Our target is an archaeal phosphohistidine phosphatase.

Here is its sequence: MATRLIVMRHAKSSFLDGQQEDFERPLNEQGQKDAIMIGNQLLNLGWKPDIVMVSPSMRTMETLNLMGEEFIKTKCVTDSELYLADLYTLEDCVNKAPDDATTLLLGHNPGIEILVSSLSGQYRIMKEAYTALFKKSTENWMLEDILTPR

And here is the starting binder, a minibinder of 70 residues: MSLRERFLASFPDLDEEELLWLESALGIQEKRAARRKAAGRDAESLEAMIELIRDTLEERRRRFGEEGRR

Computed backbone of the complex, before any changes:
Amino acid sequence: MATRLIVMRHAKSSFLDGQQEDFERPLNEQGQKDAIMIGNQLLNLGWKPDIVMVSPSMRTMETLNLMGEEFIKTKCVTDSELYLADLYTLEDCVNKAPDDATTLLLGHNPGIEILVSSLSGQYRIMKEAYTALFKKSTENWMLEDILTPR
Amino acid sequence: MSLRERFLASFPDLDEEELLWLESALGIQEKRAARRKAAGRDAESLEAMIELIRDTLEERRRRFGEEGRR
Repeated sequence: MATRLIVMRHAKSSFLDGQQEDFERPLNEQGQKDAIMIGNQLLNLGWKPDIVMVSPSMRTMETLNLMGEEFIKTKCVTDSELYLADLYTLEDCVNKAPDDATTLLLGHNPGIEILVSSLSGQYRIMKEAYTALFKKSTENWMLEDILTPR
Repeated sequence: MSLRERFLASFPDLDEEELLWLESALGIQEKRAARRKAAGRDAESLEAMIELIRDTLEERRRRFGEEGRR
């Protein structure tokens, strides 16, 4: 049984007129389509998560929900500290990821981009819905792929 | 080549809407850092992220000028 980690940035959201709080900002139409596409890609590759660690914001929760039923029914951990989390907080989540399981960490930039770059040892761009796939090898995370919503 | 220089290269051409929401998020992070420091907790990682956000916003404004200001 492999230990795997999926590090994902939420899908594209829109700026809404009026007094909307950032926490409540929803996905736009493209973001909705992209979330569905990434969910299907993950399942087709056999990367179904056993646990989800997700920011409680609207755009991260909507991304998760649109990825499909297999993601919705997965054990989900949320924490207000995951909203716009810094690298230290995200690394703590990675350290808590169980062995012999697939964990999805779904959050925000710049933290997600910094984390992916740190884990892979090389700068990696993480646009909305980008989804980095890691396998644990001995003591290190090895980047397998970065899925994009194209 | 510093970490900051690498991450500044990672935020080219953010659209105006994302810049606006990034400015809003900066305030949240600054309060979070202040609370960590007041509690005697390590805030170095958070402060590094705050500085990166500020530098990104300043660089974008320099490139395209400040819009909506008089």

Every structure and outcome that follows is a computed prediction, and none has been measured.

We begin with asparagine in place of Ala25, in the binder's second helix. The starting binder has no reliable placement on the target, so we cannot say what the alanine touches. Carrying this change, the predicted complex appears about as stable as before. Asn25 rests against the target's Leu84, to no evident benefit, and the starting binder remains the incumbent, our best design so far.

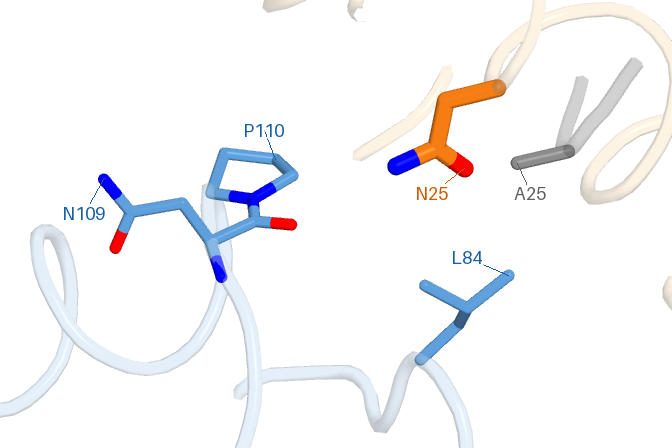
Asparagine in place of Ala25, with the old side chain in gray, the new one in orange and the target's Leu84, Asn109 and Pro110 in blue. In every panel, a dashed line is a polar contact in that particular model; the text counts only contacts that most of the models share.

Next comes aspartate in place of Glu17, in the same helix and likewise without known partners. Predicted binding is flat against the incumbent. The acid is shorter, the charge is the same, and the binder's placement is still uncertain.

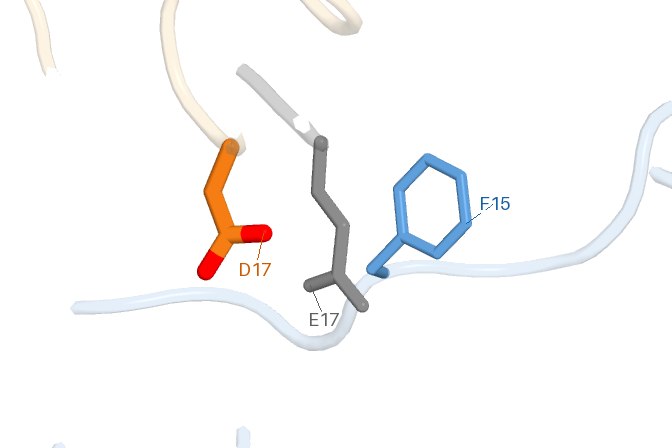
Aspartate in place of Glu17, with the target's Phe15.

Now take leucine in place of that same Glu17. Given this change, predicted binding drops. Since aspartate is tolerated, the position may prefer an acid, but we have no trustworthy pose to check that against.

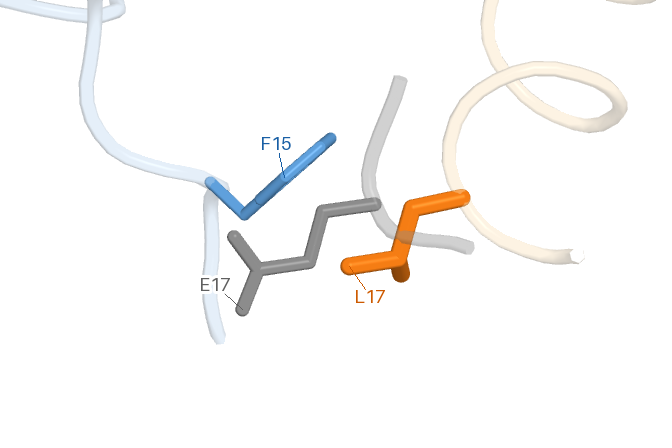
Leucine in place of Glu17, with the target's Phe15.

A turn along the helix, we have methionine in place of Leu20, whose contacts are also unknown. This binder is predicted to be a hit comparable to the incumbent. Met20 makes no lasting contact with the target, which may be why exchanging one greasy side chain for another matters little.

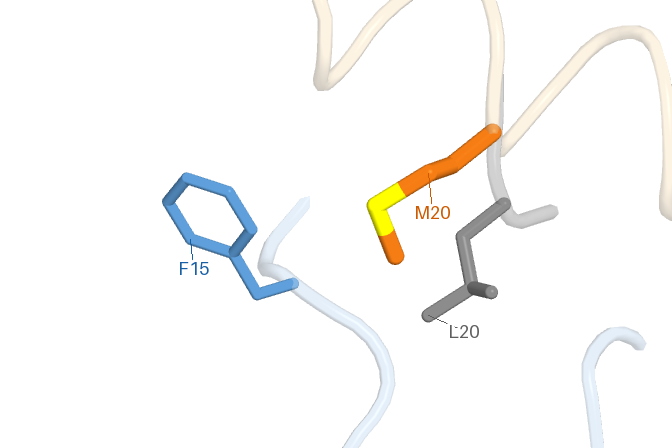
Methionine in place of Leu20, with the target's Phe15.

In the binder's third helix, consider valine in place of Ser45, again with no established partners. The valine form is expected to grip the target less tightly. It trades a hydroxyl for a branched hydrocarbon, and still finds no convincing pose.

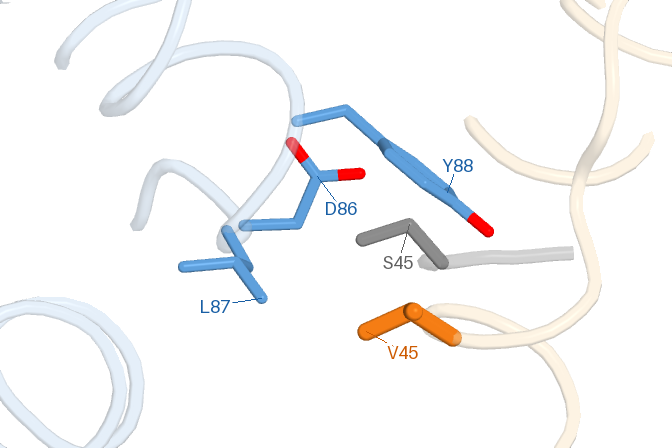
Valine in place of Ser45, with the target's Asp86, Leu87 and Tyr88.

What about arginine in place of Ser45? With it, the modelled complex appears less stable than the incumbent's, and the pose stays unresolved. Both replacements are larger than serine, so perhaps this position needs something small, though we have no contacts to confirm it. We keep the serine.

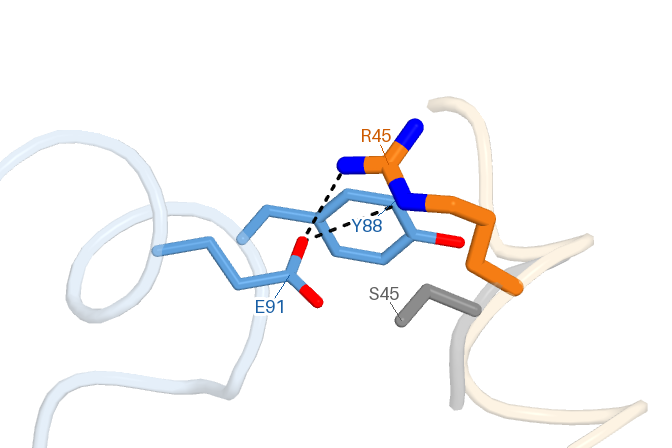
Arginine in place of Ser45, with the old binder laid onto the new pose and the target's Tyr88 and Glu91.

Back in the second helix, we try aspartate in place of Trp21, another residue whose partners we cannot assign. Predicted binding is up on the incumbent. The binder now has a defined pose, in which Asp21 forms a salt bridge with the target's Arg25, although it also lies near the like charge of the target's Glu128. An acid probably suits this basic site far more naturally than a bulky aromatic ring does. This design becomes the incumbent.

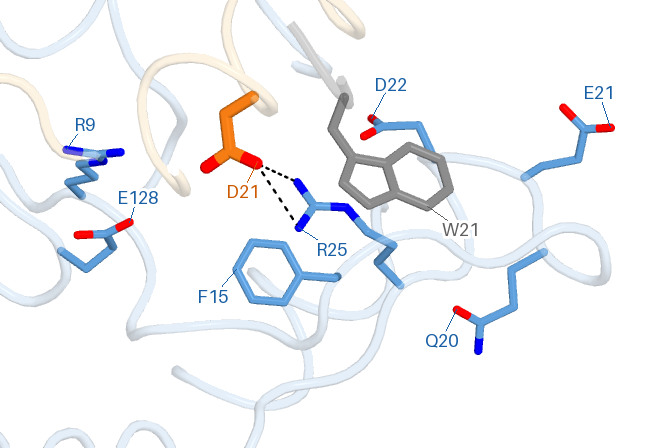
Aspartate in place of Trp21, with target residues including Arg9, Arg25 and Glu128.

From there, we put glutamate in place of Asp21, the residue paired with the target's Arg25. Computed binding stays level. The longer acid makes salt bridges with the target's Arg9, Arg25 and Arg59 and a hydrogen bond to its His10, while remaining near its Glu128. So more contacts need not mean a better design; the negative charge seems to matter more than its reach. Aspartate stays.

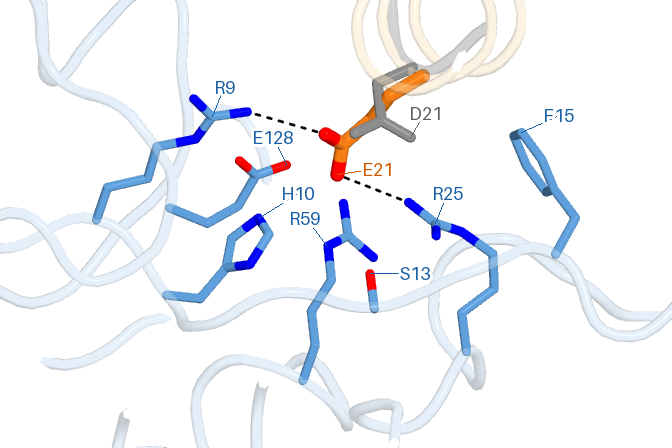
Glutamate in place of Asp21, with target residues including Arg9, His10, Arg25 and Arg59.

Next door is serine in place of Leu22, which packs against the target's Pro110. This binder is a weaker predicted hit than the incumbent. Ser22 has no persistent contact with the target. Elsewhere, the binder's Glu17 loses its salt bridge to the target's Lys12, and the binder's Ile28 comes away from the target's Asp22 and Leu84. The leucine's nonpolar contact with the proline ring probably helps seat the whole helix.

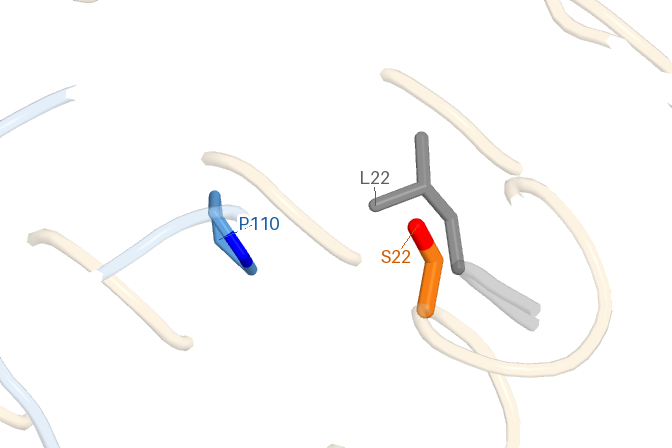
Serine in place of Leu22, with the target's Pro110.

In the loop between the binder's first and second helices, we have arginine in place of Leu14, which makes no regular contact with the target. The arginine form is predicted to grip more tightly. Arg14 makes a salt bridge with the target's Glu113 and a hydrogen bond to its Tyr123. The binder's Leu3, Glu18 and Met49 also pick up contacts, with the target's Tyr123, Asn109 and Ala85 respectively. A long, basic side chain apparently reaches polar partners that leucine cannot use. This is our new incumbent.

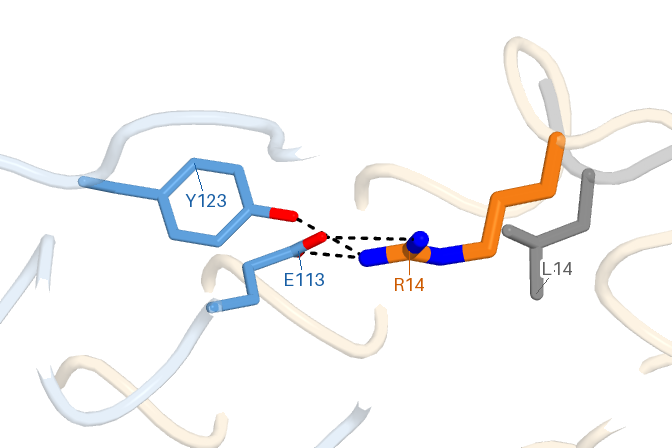
Arginine in place of Leu14, with the target's Glu113 and Tyr123.

Turn to the first helix, and tryptophan in place of Phe7, which lies against the target's Pro110, Glu113 and Tyr123. Carrying this change, the predicted complex appears more stable than the incumbent's. Trp7 keeps the contacts with Pro110 and Glu113 but not Tyr123, and the binder's Leu52 leaves the target's Ile114. The broader ring may cover its patch better, though the contacts alone do not explain the gain. We carry tryptophan forward, along with Arg14 and Asp21.

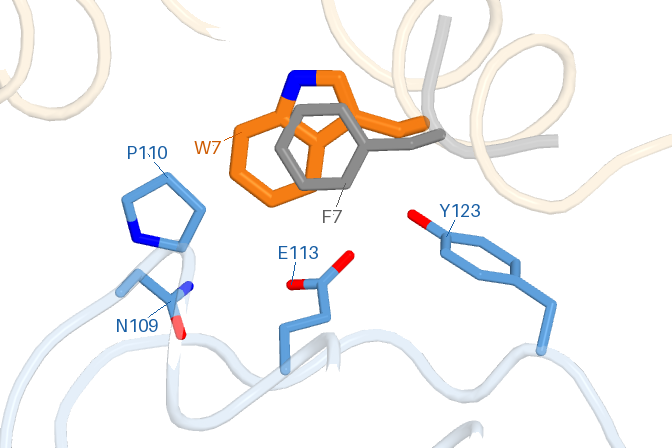
Tryptophan in place of Phe7, with the target's Asn109, Pro110, Glu113 and Tyr123.

Now arginine in place of Leu20, which in the incumbent rests on the target's Phe15. Modelled binding is down. Arg20 still lies against the ring, and the binder's Leu46 gains a backbone hydrogen bond to the target's Asp86, but the binder's Leu22 loses the target's Pro110. Methionine was tolerated here in the starting binder, so a nonpolar side chain may be the better neighbour for the phenylalanine.

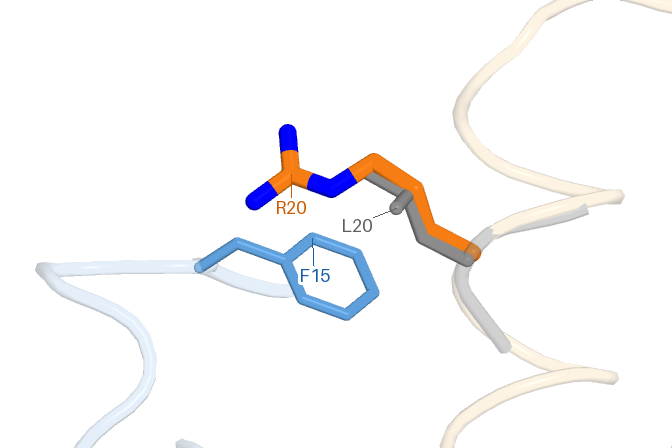
Arginine in place of Leu20, with the target's Phe15.

Further along the second helix comes isoleucine in place of Ser24, whose hydroxyl hydrogen-bonds to the target's Asp22. Given this change, expected binding falls. Ile24 packs against the target's Leu16 and Asp22, but cannot supply the hydrogen bond. The binder's Leu22 also leaves the target's Pro110, and its Ser45 loses a hydrogen bond to the target's Asp86 and packing with Tyr88. The extra bulk probably shifts the binder in its seat.

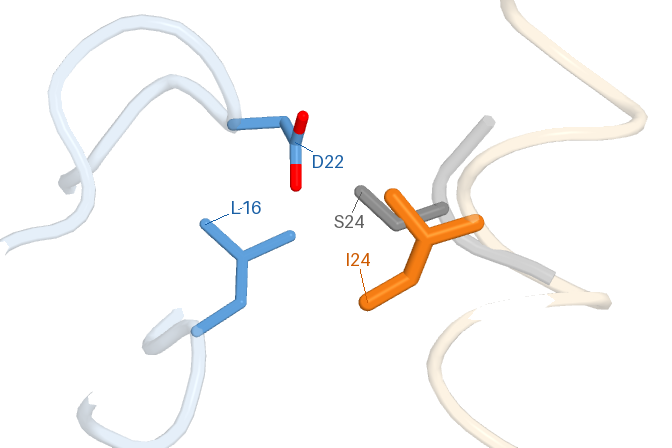
Isoleucine in place of Ser24, with the target's Leu16 and Asp22.

In the first helix, take glutamine in place of Arg6, which leans on the target's Tyr123. This binder is a comparable hit to the incumbent, by prediction. Gln6 leans on the same tyrosine, suggesting that the contact needs the body of the side chain more than its charge. The incumbent stands.

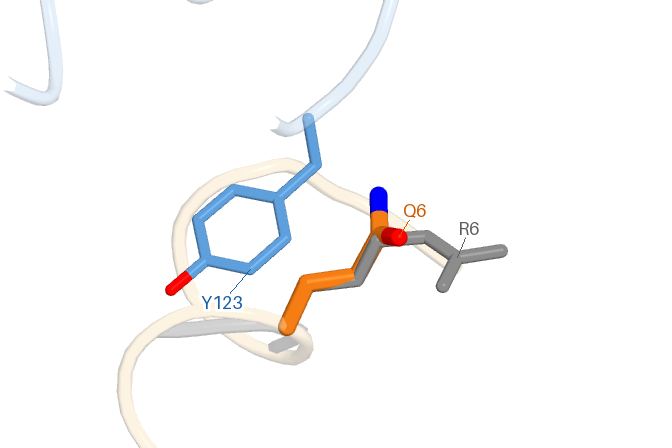
Glutamine in place of Arg6, with the target's Tyr123.

Over in the third helix, we have phenylalanine in place of Ile53, which sits against the target's Pro110. The phenylalanine form is predicted to grip far less tightly. Phe53 still meets the proline, but the binder's Ser24 loses its hydrogen bond to the target's Asp22, its Ser45 loses one to the backbone of the target's Tyr88, and its Met49 leaves the target's Ala85. The ring is probably too large for the space, disturbing contacts well beyond it.

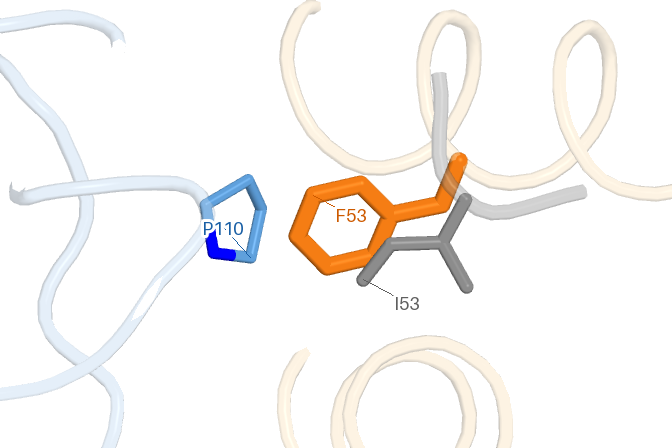
Phenylalanine in place of Ile53, with the target's Pro110.

One turn back is lysine in place of Met49, which nestles against the target's Ala85, Asp86 and Pro110. With lysine, the computed complex appears far less stable than the incumbent's. The binder no longer has a reliable pose at all. We might expect lysine to pair with the target's Asp86, but the likelier reading is that it puts a charge into a sheltered, largely nonpolar spot.

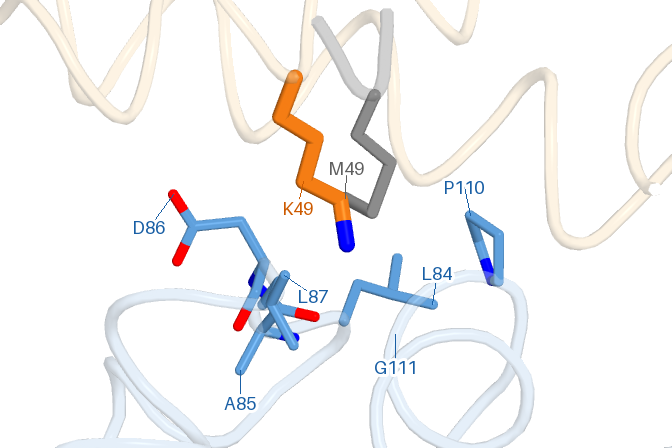
Lysine in place of Met49, with target residues including Ala85, Asp86 and Pro110.

We return to the binder's contact with the target's Pro110, with threonine in place of Ile53. Predicted binding is sharply down on the incumbent. Threonine is branched like isoleucine, but smaller and more polar, and it only grazes the proline. Together with phenylalanine, this suggests a position that needs a nonpolar side chain of closely matched size.

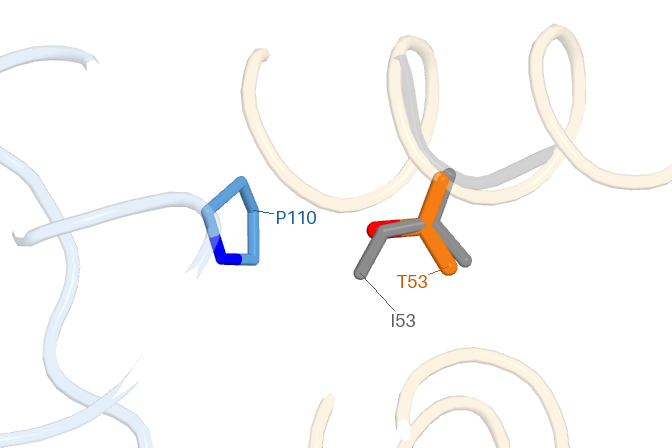
Threonine in place of Ile53, with the target's Pro110.

In the loop, consider lysine in place of Arg14, which bonds to the target's Glu113 and Tyr123 while lying near the like charge of its Arg9. Modelled binding drops. Lys14 hardly reaches Glu113 or Tyr123, and new packing by the binder's Leu3 and Trp7 does not make up for it. Positive charge alone seems insufficient; arginine's length and its broad, hydrogen-bonding guanidinium group probably let it serve both partners.

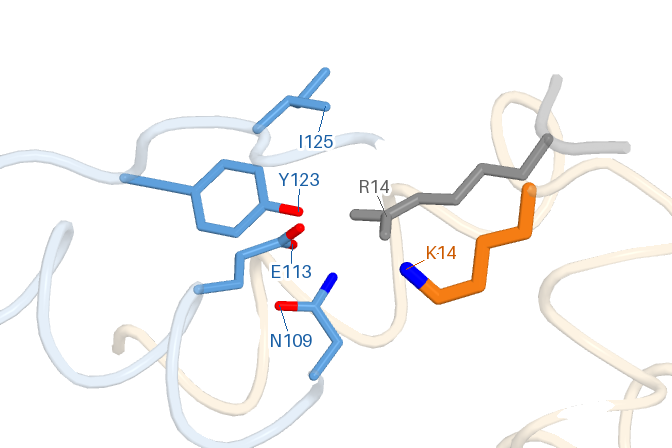
Lysine in place of Arg14, with the target's Asn109, Glu113, Tyr123 and Ile125.

In the second helix, we try glycine in place of Ile28, which packs against the target's Asp22, Tyr83 and Leu84. This binder is a weaker predicted hit than the incumbent. Gly28 just brushes Tyr83, and other contacts rearrange, with the binder's Leu3 leaving the target's Tyr123 and its Asp15 losing a salt bridge to the target's Lys12. Removing the side chain probably leaves a gap, and glycine may loosen the helix too.

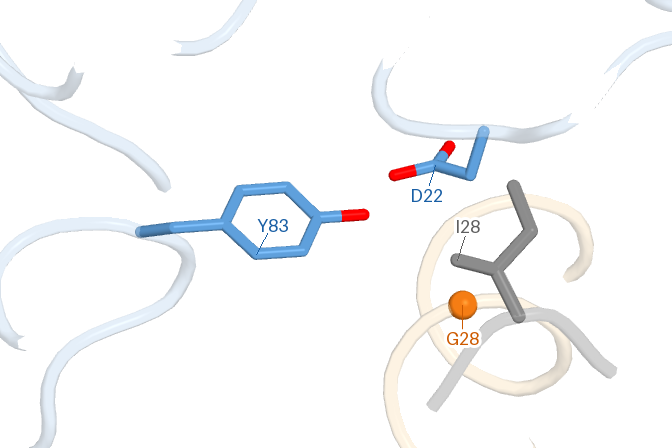
Glycine in place of Ile28, with the old binder laid onto the new pose and the target's Asp22 and Tyr83.

The best design overall, then, has tryptophan in place of Phe7, arginine in place of Leu14 and aspartate in place of Trp21. It is predicted to bind far better than the starting binder, with a confidently modelled interface.

Here is its sequence: MSLRERWLASFPDRDEEELLDLESALGIQEKRAARRKAAGRDAESLEAMIELIRDTLEERRRRFGEEGRR

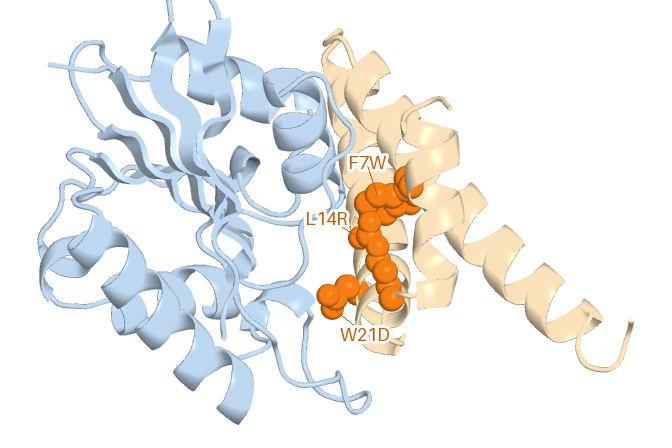
The whole final complex, with the target in pale blue, the binder in pale orange and the side chains that differ from the start as orange spheres.

So what does this target want from a binder? The predictions favor a snug, nonpolar fit around its Pro110, supplied by the binder's Trp7, Leu22, Met49 and Ile53. They also favor hydrophobic side chains at binder position 28, against the target's Tyr83 and Leu84, and at position 20, against its Phe15.

Around that packing, they favor matched polar groups. Binder position 21 takes an acid of either length, facing the target's Arg9 and Arg25. Position 14 takes arginine, for the target's Glu113 and Tyr123. Serine suits position 24, beside the target's Asp22, and position 45, where in the final model it hydrogen-bonds to the target's Asp86 and the neighbouring backbone. An acid seems preferable at position 17, near the target's Lys12, while position 6 accepts arginine or glutamine.

The heaviest predicted penalties come from a lysine at binder position 49 and from a larger or a smaller, more polar residue at 53. The predictions also argue against trimming Leu22 or Ile28, enlarging either of those serines, putting arginine at 20, or treating lysine as a substitute for Arg14.